A phenylalanine sits among methionines and isoleucines on the helical face of this target, an HPt domain-containing protein from unclassified Bacteroidota. Charged and polar side chains border this greasy patch, which an 86-residue minibinder is modelled to cover. Every structure here is a prediction, and every verdict on binding is computed from those structures, with nothing measured.

Target sequence: METETKHINLSYLSQISGGSKDFELEMMQMFIDQIPDAITNLGIAVDSKDWDRVRAISHKAKSSVGIFGMNEIKDNLFFIEKNAKELSNLDEIKTVFDKTKKLIDEAMEELKNQINS

Starting binder: SRERREQWAEALEPQLFESLEAAKAEKDPKKRRELVQYTYIILLAIGALKGFPLGAGDDDKDFDDIDNMTPEEFDQFVRDKLRQFQ

Structure prediction before any mutation:
Amino acid sequence: METETKHINLSYLSQISGGSKDFELEMMQMFIDQIPDAITNLGIAVDSKDWDRVRAISHKAKSSVGIFGMNEIKDNLFFIEKNAKELSNLDEIKTVFDKTKKLIDEAMEELKNQINS
Amino acid sequence: SRERREQWAEALEPQLFESLEAAKAEKDPKKRRELVQYTYIILLAIGALKGFPLGAGDDDKDFDDIDNMTPEEFDQFVRDKLRQFQ
Repeated sequence: METETKHINLSYLSQISGGSKDFELEMMQMFIDQIPDAITNLGIAVDSKDWDRVRAISHKAKSSVGIFGMNEIKDNLFFIEKNAKELSNLDEIKTVFDKTKKLIDEAMEELKNQINS
Repeated sequence: SRERREQWAEALEPQLFESLEAAKAEKDPKKRRELVQYTYIILLAIGALKGFPLGAGDDDKDFDDIDNMTPEEFDQFVRDKLRQFQ
């Protein structure tokens, strides 16, 4: 039974798993375990205006969300990464980060629902 | 378990190289980009299963340029990353 998802798309994960539910659950759990620290550290870097650290953390987070088809979150992380690298639109990075953190929290709940269903 | 994760990582390597070769052979730019993204997702999954944090490794170099890599650059990138995960 599929649950409604707004922020995740599990098609890549399903393809690479070959139908192995245990594999899919393990990948989702690893993300759930790792992403909160990454997002906390990104927030600290944004608030400190440490743009090289913002670039590095958002880059790694962008890759991580790609596995789970989190396309809007991926696009937002790309915006943050690109502008931190180019030192452009710096006053918008905090706003986009705040939006992105909220979307990630919602995506995390979607993943947790998948694990518990 | 660690044994199960290693088994899954080993099972993904044929899929990785099959997808990589498909991406190198694909002539339609849109389909090739989709194959590149899919190959990259498999690579990230292998890294995670081998104990690297999702999106980690010596990956800040040229990671942003995956969509702009030539087929040869992407092939080398994938092989270098896989070796780092060993």

The binder's first helix lays Trp8 and Leu12 against target Phe23, while its Arg4 and Arg5 pair with target Asp22 and Glu26. Its second helix covers target Tyr12, Ile16 and Ile67, and the following loop sets Leu54 beside target Met30 and Phe31. Replacements are always in the binder. Each design is built on and compared with the incumbent, the best design so far.

The first design, p.Leu12Ala/p.Phe63Tyr, leaves predicted binding about the same. Alanine is too short to keep leucine's hold on target Ile16 and Phe23, while the new tyrosine settles against target Arg55 and Lys85. Loss and gain may cancel. The starting binder remains the incumbent.

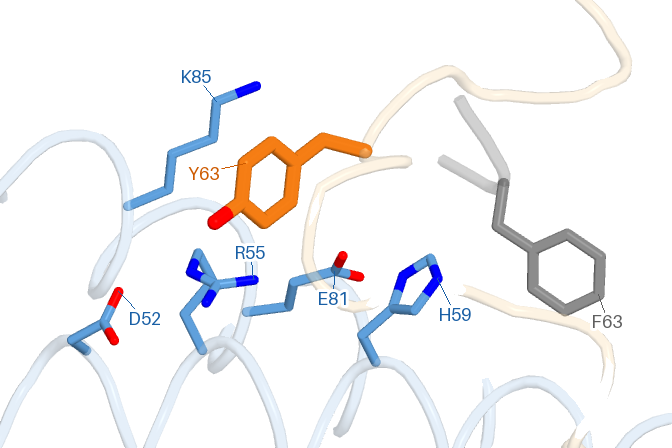
Replacement p.Phe63Tyr near target Arg55, His59 and Lys85, with the old side chain gray, the new one orange and target residues blue. The close-ups each come from a single predicted structure, whose polar contacts are dashed; the discussion ignores those that don't recur across predictions.

With p.Gln37Arg/p.Phe63Tyr, the calculation again shows no real preference. Glutamine only grazed target Tyr12 and Lys74, and arginine finds no lasting partner. Binder Tyr63 this time merely brushes target Lys62 and Ser63, so its placement appears unsettled.

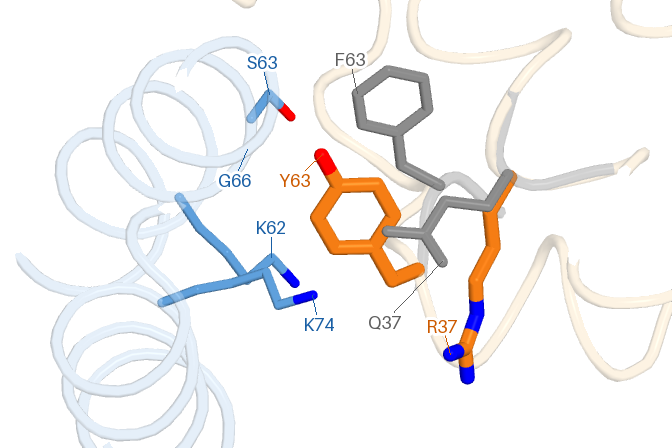
Replacements p.Gln37Arg/p.Phe63Tyr with target Lys62, Ser63, Gly66 and Lys74.

The design p.Tyr38Asp/p.Leu44Tyr/p.Pro53Gly/p.Asp60Asn underperforms in silico and is dropped. Binder Tyr38 had covered target Tyr12, Gln15 and Ile16, whereas aspartate offers only a backbone hydrogen bond to Tyr12. The new Tyr44 adds hydrogen bonds to target Ser64 and the Lys60 backbone, and the loop positions had little contact to lose. Removing the ring from position 38 is a plausible cost, though it is not isolated.

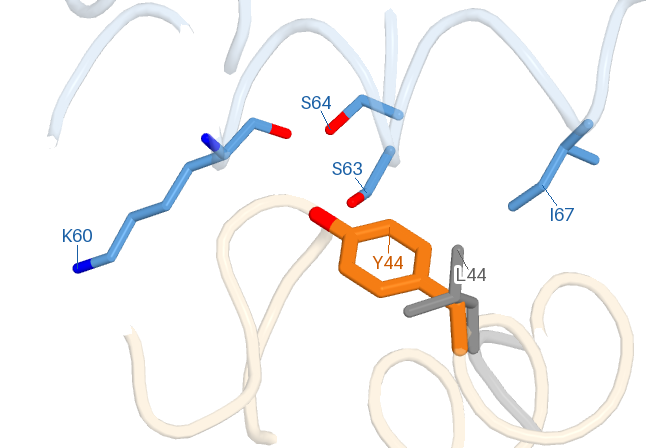
Replacement p.Leu44Tyr among target Lys60, Ser63, Ser64 and Ile67.

Predicted binding is stronger with p.Tyr40His/p.Ala56Gly, which becomes the incumbent. Histidine gives up the tyrosine's hydrogen bond to target Ser63, and glycine scarcely reaches target Lys60. Nearby, however, binder Asp58 now rests on target Ala56, and binder Asp59 forms a salt bridge with target Arg55. Glycine's backbone freedom may let this acidic loop settle, but the two replacements share the result.

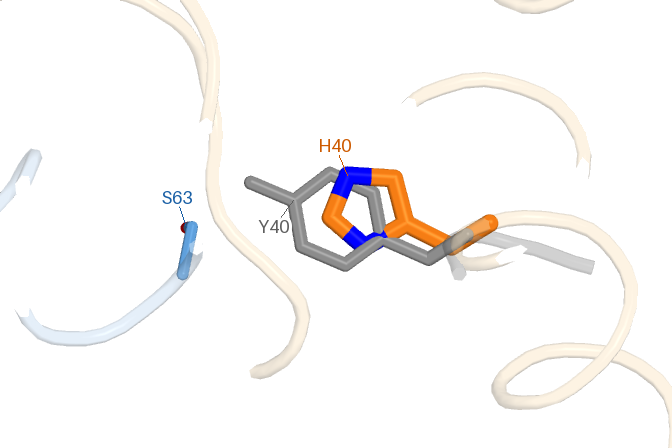
Replacement p.Tyr40His beside target Ser63.

Next, p.Trp8Tyr/p.Asp60Glu gives a poorer predicted binder. Tryptophan spanned target Asp22, Phe23 and Glu26; the smaller tyrosine loses Glu26, although it hydrogen-bonds to the Phe23 backbone. Binder position 60 also loses its backbone hydrogen bond to target His59. Either loss could explain why these conservative replacements fall short.

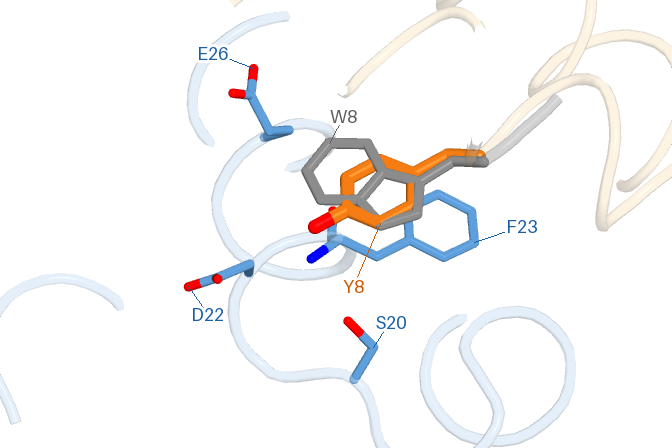
Replacement p.Trp8Tyr against target Asp22, Phe23 and Glu26.

The calculation disfavors p.Tyr38His/p.Ala48Met/p.Gly55Thr/p.Asp59Glu. Binder Met48 reaches target Met27, Met30, Phe31 and Ile67, and binder Thr55 meets target Asp37 and Ala38. But histidine barely skims the surface that binder Tyr38 covered, and binder Glu59 trades the Arg55 salt bridge for a place near target Asp52, a like charge. These losses seem to outweigh the added packing.

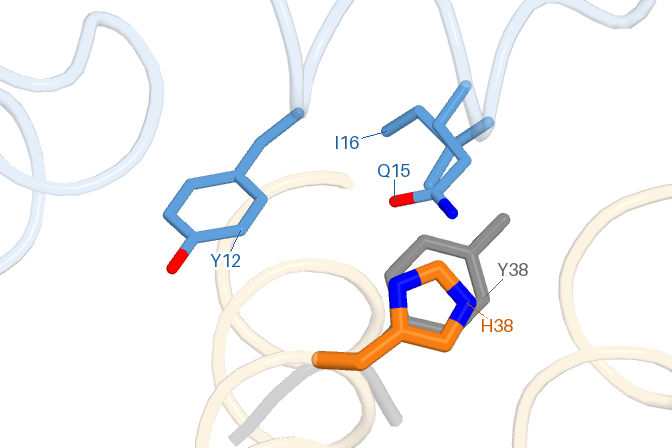
Replacement p.Tyr38His beside target Tyr12, Gln15 and Ile16.

The design p.Leu49Val/p.Leu54Phe/p.Gly55Gln/p.Asp62Val ties with the incumbent in silico and is not kept. Binder Phe54 spreads onto target Met27 while retaining the backbone hydrogen bond to target Gln34, and binder Gln55 hydrogen-bonds to target Ser64. Against this, the valines give up packing on target Met27 and a salt bridge with target Lys62, so the changes may offset one another.

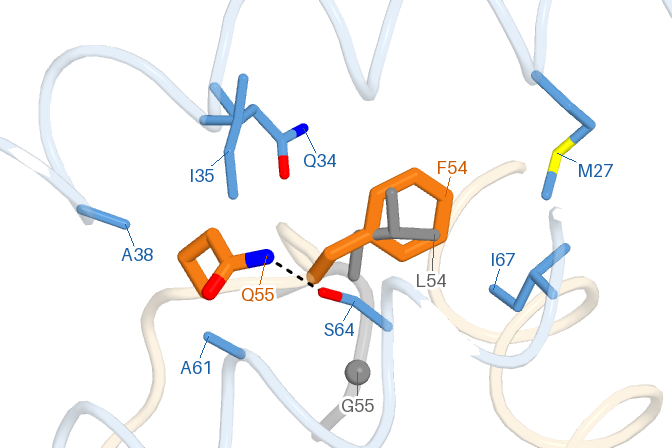
Replacements p.Leu54Phe/p.Gly55Gln near target Met27, Gln34, Ala38, Ser64 and Ile67.

For p.Leu12Phe/p.Leu49Ile/p.Leu54Phe/p.Lys61Leu, predicted binding is far weaker. Binder Phe12 adds target Ser17 to its contacts, binder Ile49 loses target Met27, and Leu61 finds no partner. Here binder Phe54 loses both target Phe31 and the Gln34 hydrogen bond, and the acidic loop releases target Arg55, Ala56 and His59. Since the preceding design tolerated Phe54, the trouble probably lies in the combination or the other replacements.

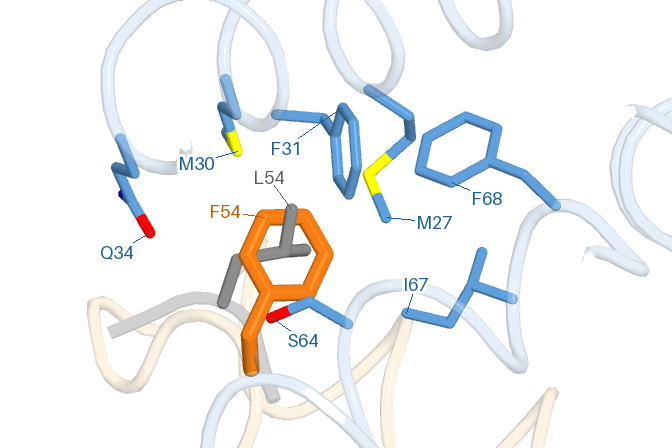
Replacement p.Leu54Phe among target Met27, Met30, Phe31, Gln34 and Ile67.

Alone, p.Gln37Asp makes little difference to predicted binding. In the incumbent, the glutamine lies against target Tyr12 and hydrogen-bonds to it, while the shorter aspartate hardly reaches. That contact therefore looks dispensable.

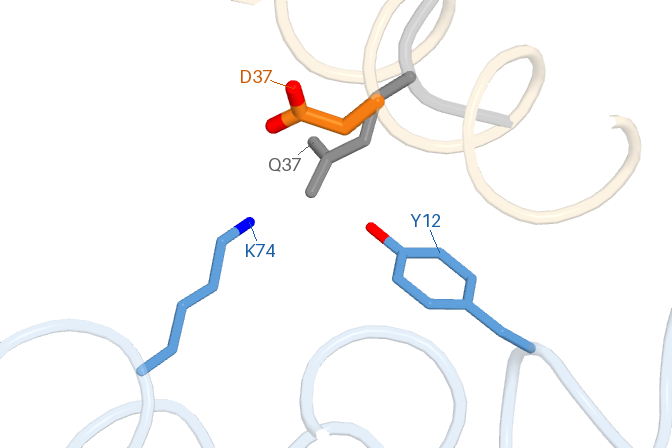
Replacement p.Gln37Asp near target Tyr12 and Lys74.

The single replacement p.Ala45Met outperforms the incumbent in silico and takes its place. Alanine only grazed target Ile16 and Met27, but methionine extends to Leu13, Ile16, Phe23 and Met27. A long, flexible, nonpolar chain evidently suits this hydrophobic hollow, even though binder Leu12 and Leu49 each surrender some packing.

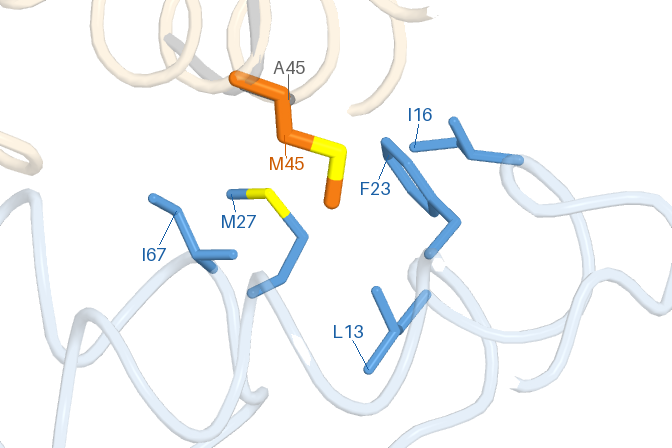
Replacement p.Ala45Met among target Leu13, Ile16, Phe23 and Met27.

The pair p.Gly55Trp/p.Asp62Arg is expected to hurt. Tryptophan packs against target Phe31, Ile35, Ala38 and Ala61, but the glycine's backbone hydrogen bond to target Ser64 disappears. Arginine abandons target His59 and Lys62, and the loop also loses its salt bridge to target Lys60. Added bulk and a positive charge near these lysines may both unsettle the loop.

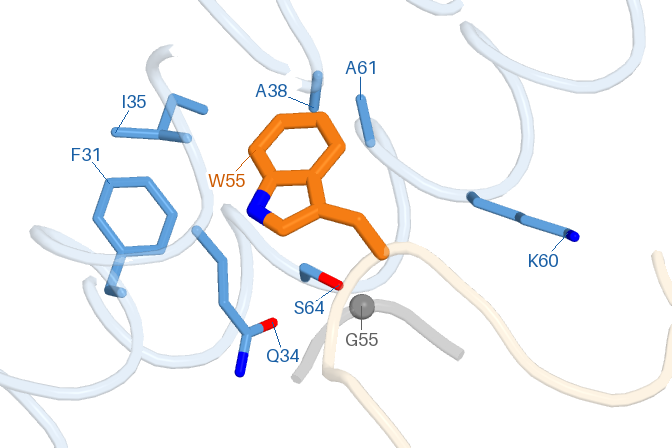
Replacement p.Gly55Trp near target Phe31, Ile35, Ala38, Ala61 and Ser64.

With p.His40Tyr/p.Ile41Val, predicted binding holds steady. Valine keeps isoleucine's contacts with target Tyr12 and Ile67 and adds Ile16, while the restored tyrosine just brushes target Ser63. Binder Phe63 now lies on target Ser63 and Gly66, but these gains do not displace the incumbent.

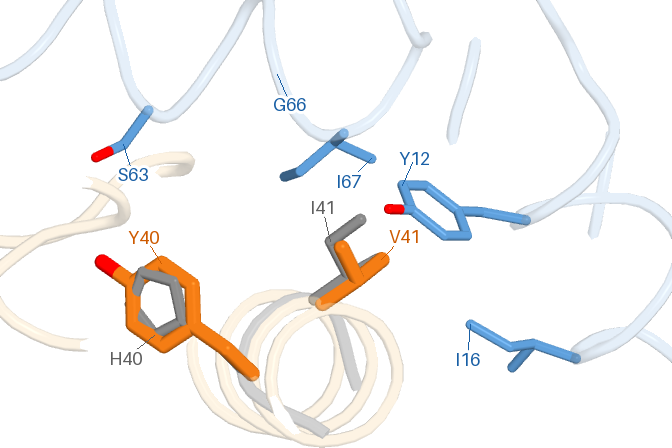
Replacements p.His40Tyr/p.Ile41Val with target Tyr12, Ile16, Ser63 and Ile67.

The calculation is likewise indifferent to p.Lys30Ala/p.His40Tyr. Binder position 30 has no lasting target contact with either side chain, and the tyrosine again only skims target Ser63, so little changes at either position.

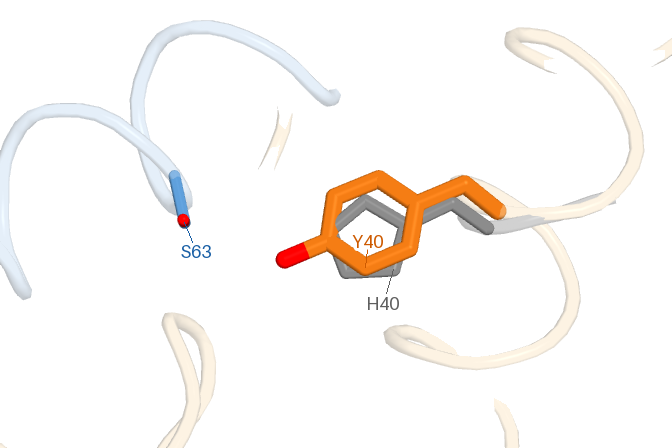
Replacement p.His40Tyr next to target Ser63.

The design p.Ile41Met/p.Leu54Gln is a far poorer predicted binder. Methionine keeps target Tyr12 but shifts from Ile67 to Gly66. Glutamine loses everything binder Leu54 held: packing on target Phe31 and Ile67, and the backbone hydrogen bond to Gln34. A polar amide at this greasy anchor is the likelier cause, although it is not tested alone.

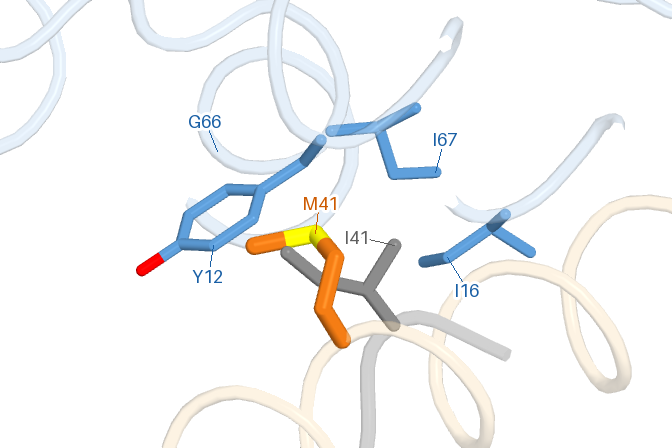
Replacement p.Ile41Met among target Tyr12, Ile16, Gly66 and Ile67.

Introducing p.Gly57Tyr/p.Asp62Phe neither helps nor hurts in silico. The tyrosine barely meets target Lys60, and the phenylalanine forfeits target His59 and Lys62. Aspartate at binder position 62 thus seems optional, perhaps because its salt bridge comes with repulsion from target Glu81.

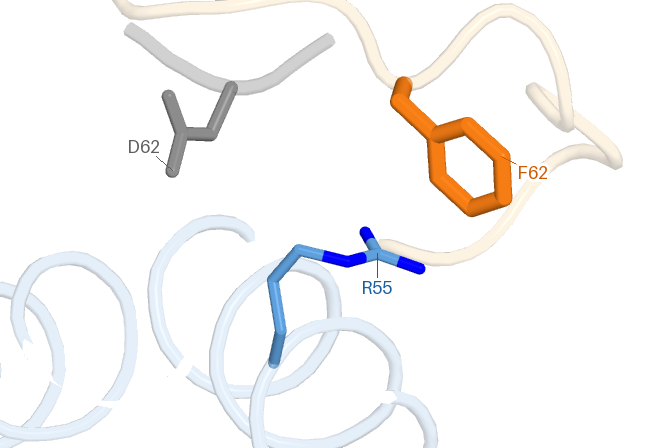
Replacement p.Asp62Phe, with target Arg55 drawn.

On its own, p.His40Tyr matches the incumbent in predicted binding. Tyrosine lightly touches target Ser63, where histidine had no partner. This neutrality suggests that the earlier gain from p.Tyr40His/p.Ala56Gly owed more to the glycine.

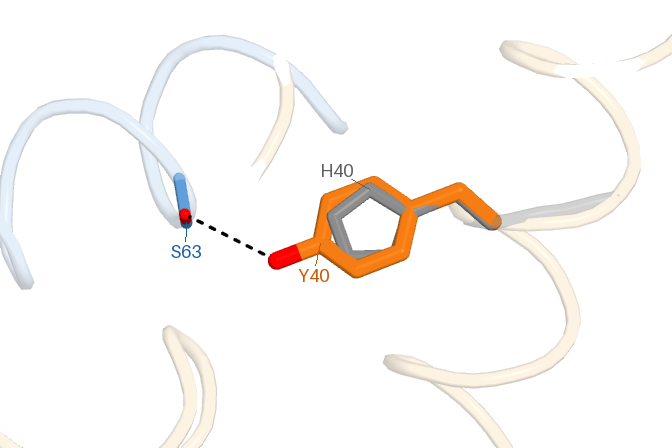
Replacement p.His40Tyr and target Ser63.

The calculation favors p.His40Tyr/p.Ile41Val/p.Lys61Pro/p.Pro71Asn, making it the incumbent. Binder Tyr40 now hydrogen-bonds to target Ser63, and binder Val41 contacts target Tyr12, Ile16 and Ile67. Those two replacements were neutral as a pair, which implicates the other two, yet neither position steadily touches the target. Proline may stiffen the loop, but the contacts do not settle the matter.

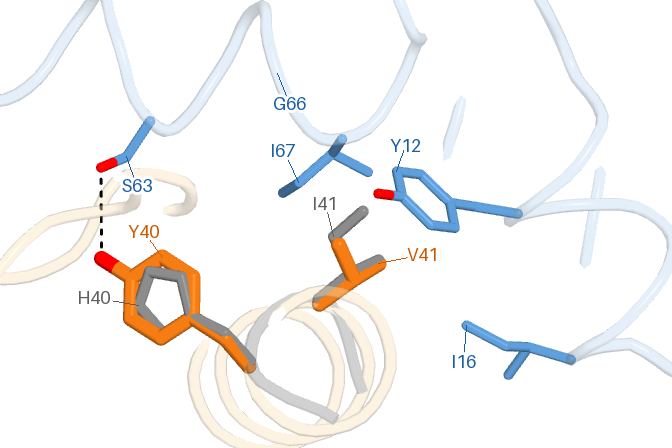
Replacements p.His40Tyr/p.Ile41Val beside target Tyr12, Ile16, Ser63 and Ile67.

This design is the best overall, with a confidently modelled interface and far stronger predicted binding than the start. Position 40 has returned to tyrosine, so the net change is p.Ile41Val/p.Ala45Met/p.Ala56Gly/p.Lys61Pro/p.Pro71Asn.

Final binder: SRERREQWAEALEPQLFESLEAAKAEKDPKKRRELVQYTYVILLMIGALKGFPLGGGDDDPDFDDIDNMTNEEFDQFVRDKLRQFQ

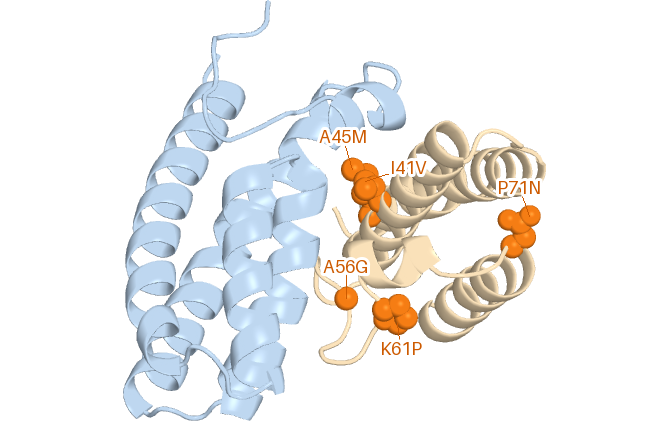
The final complex, with the target pale blue, the binder pale orange and side chains that differ from the start as orange spheres.

For this target, the predictions favor a well-filled hydrophobic center. The clearest evidence is for methionine at binder position 45, reaching target Leu13, Ile16, Phe23 and Met27. Designs with several replacements also point to tryptophan at 8 over target Phe23, tyrosine at 38 over target Tyr12 and Ile16, valine or isoleucine at 41, and a large nonpolar side chain at 54 against target Phe31 and Ile67.

At the rim, the favored designs keep binder Arg4 and Arg5 opposite target Asp22 and Glu26, though neither is varied. They also present an acidic loop, with glycine at 56, to target Arg55, Lys60 and Lys62. Binder positions 30, 37 and 40 appear tolerant. The calculations argue against smaller rings at 8 or 38, a polar residue at 54, and a bulky 55 combined with a positive 62, and extra packing does not reliably repay the loss of existing anchors.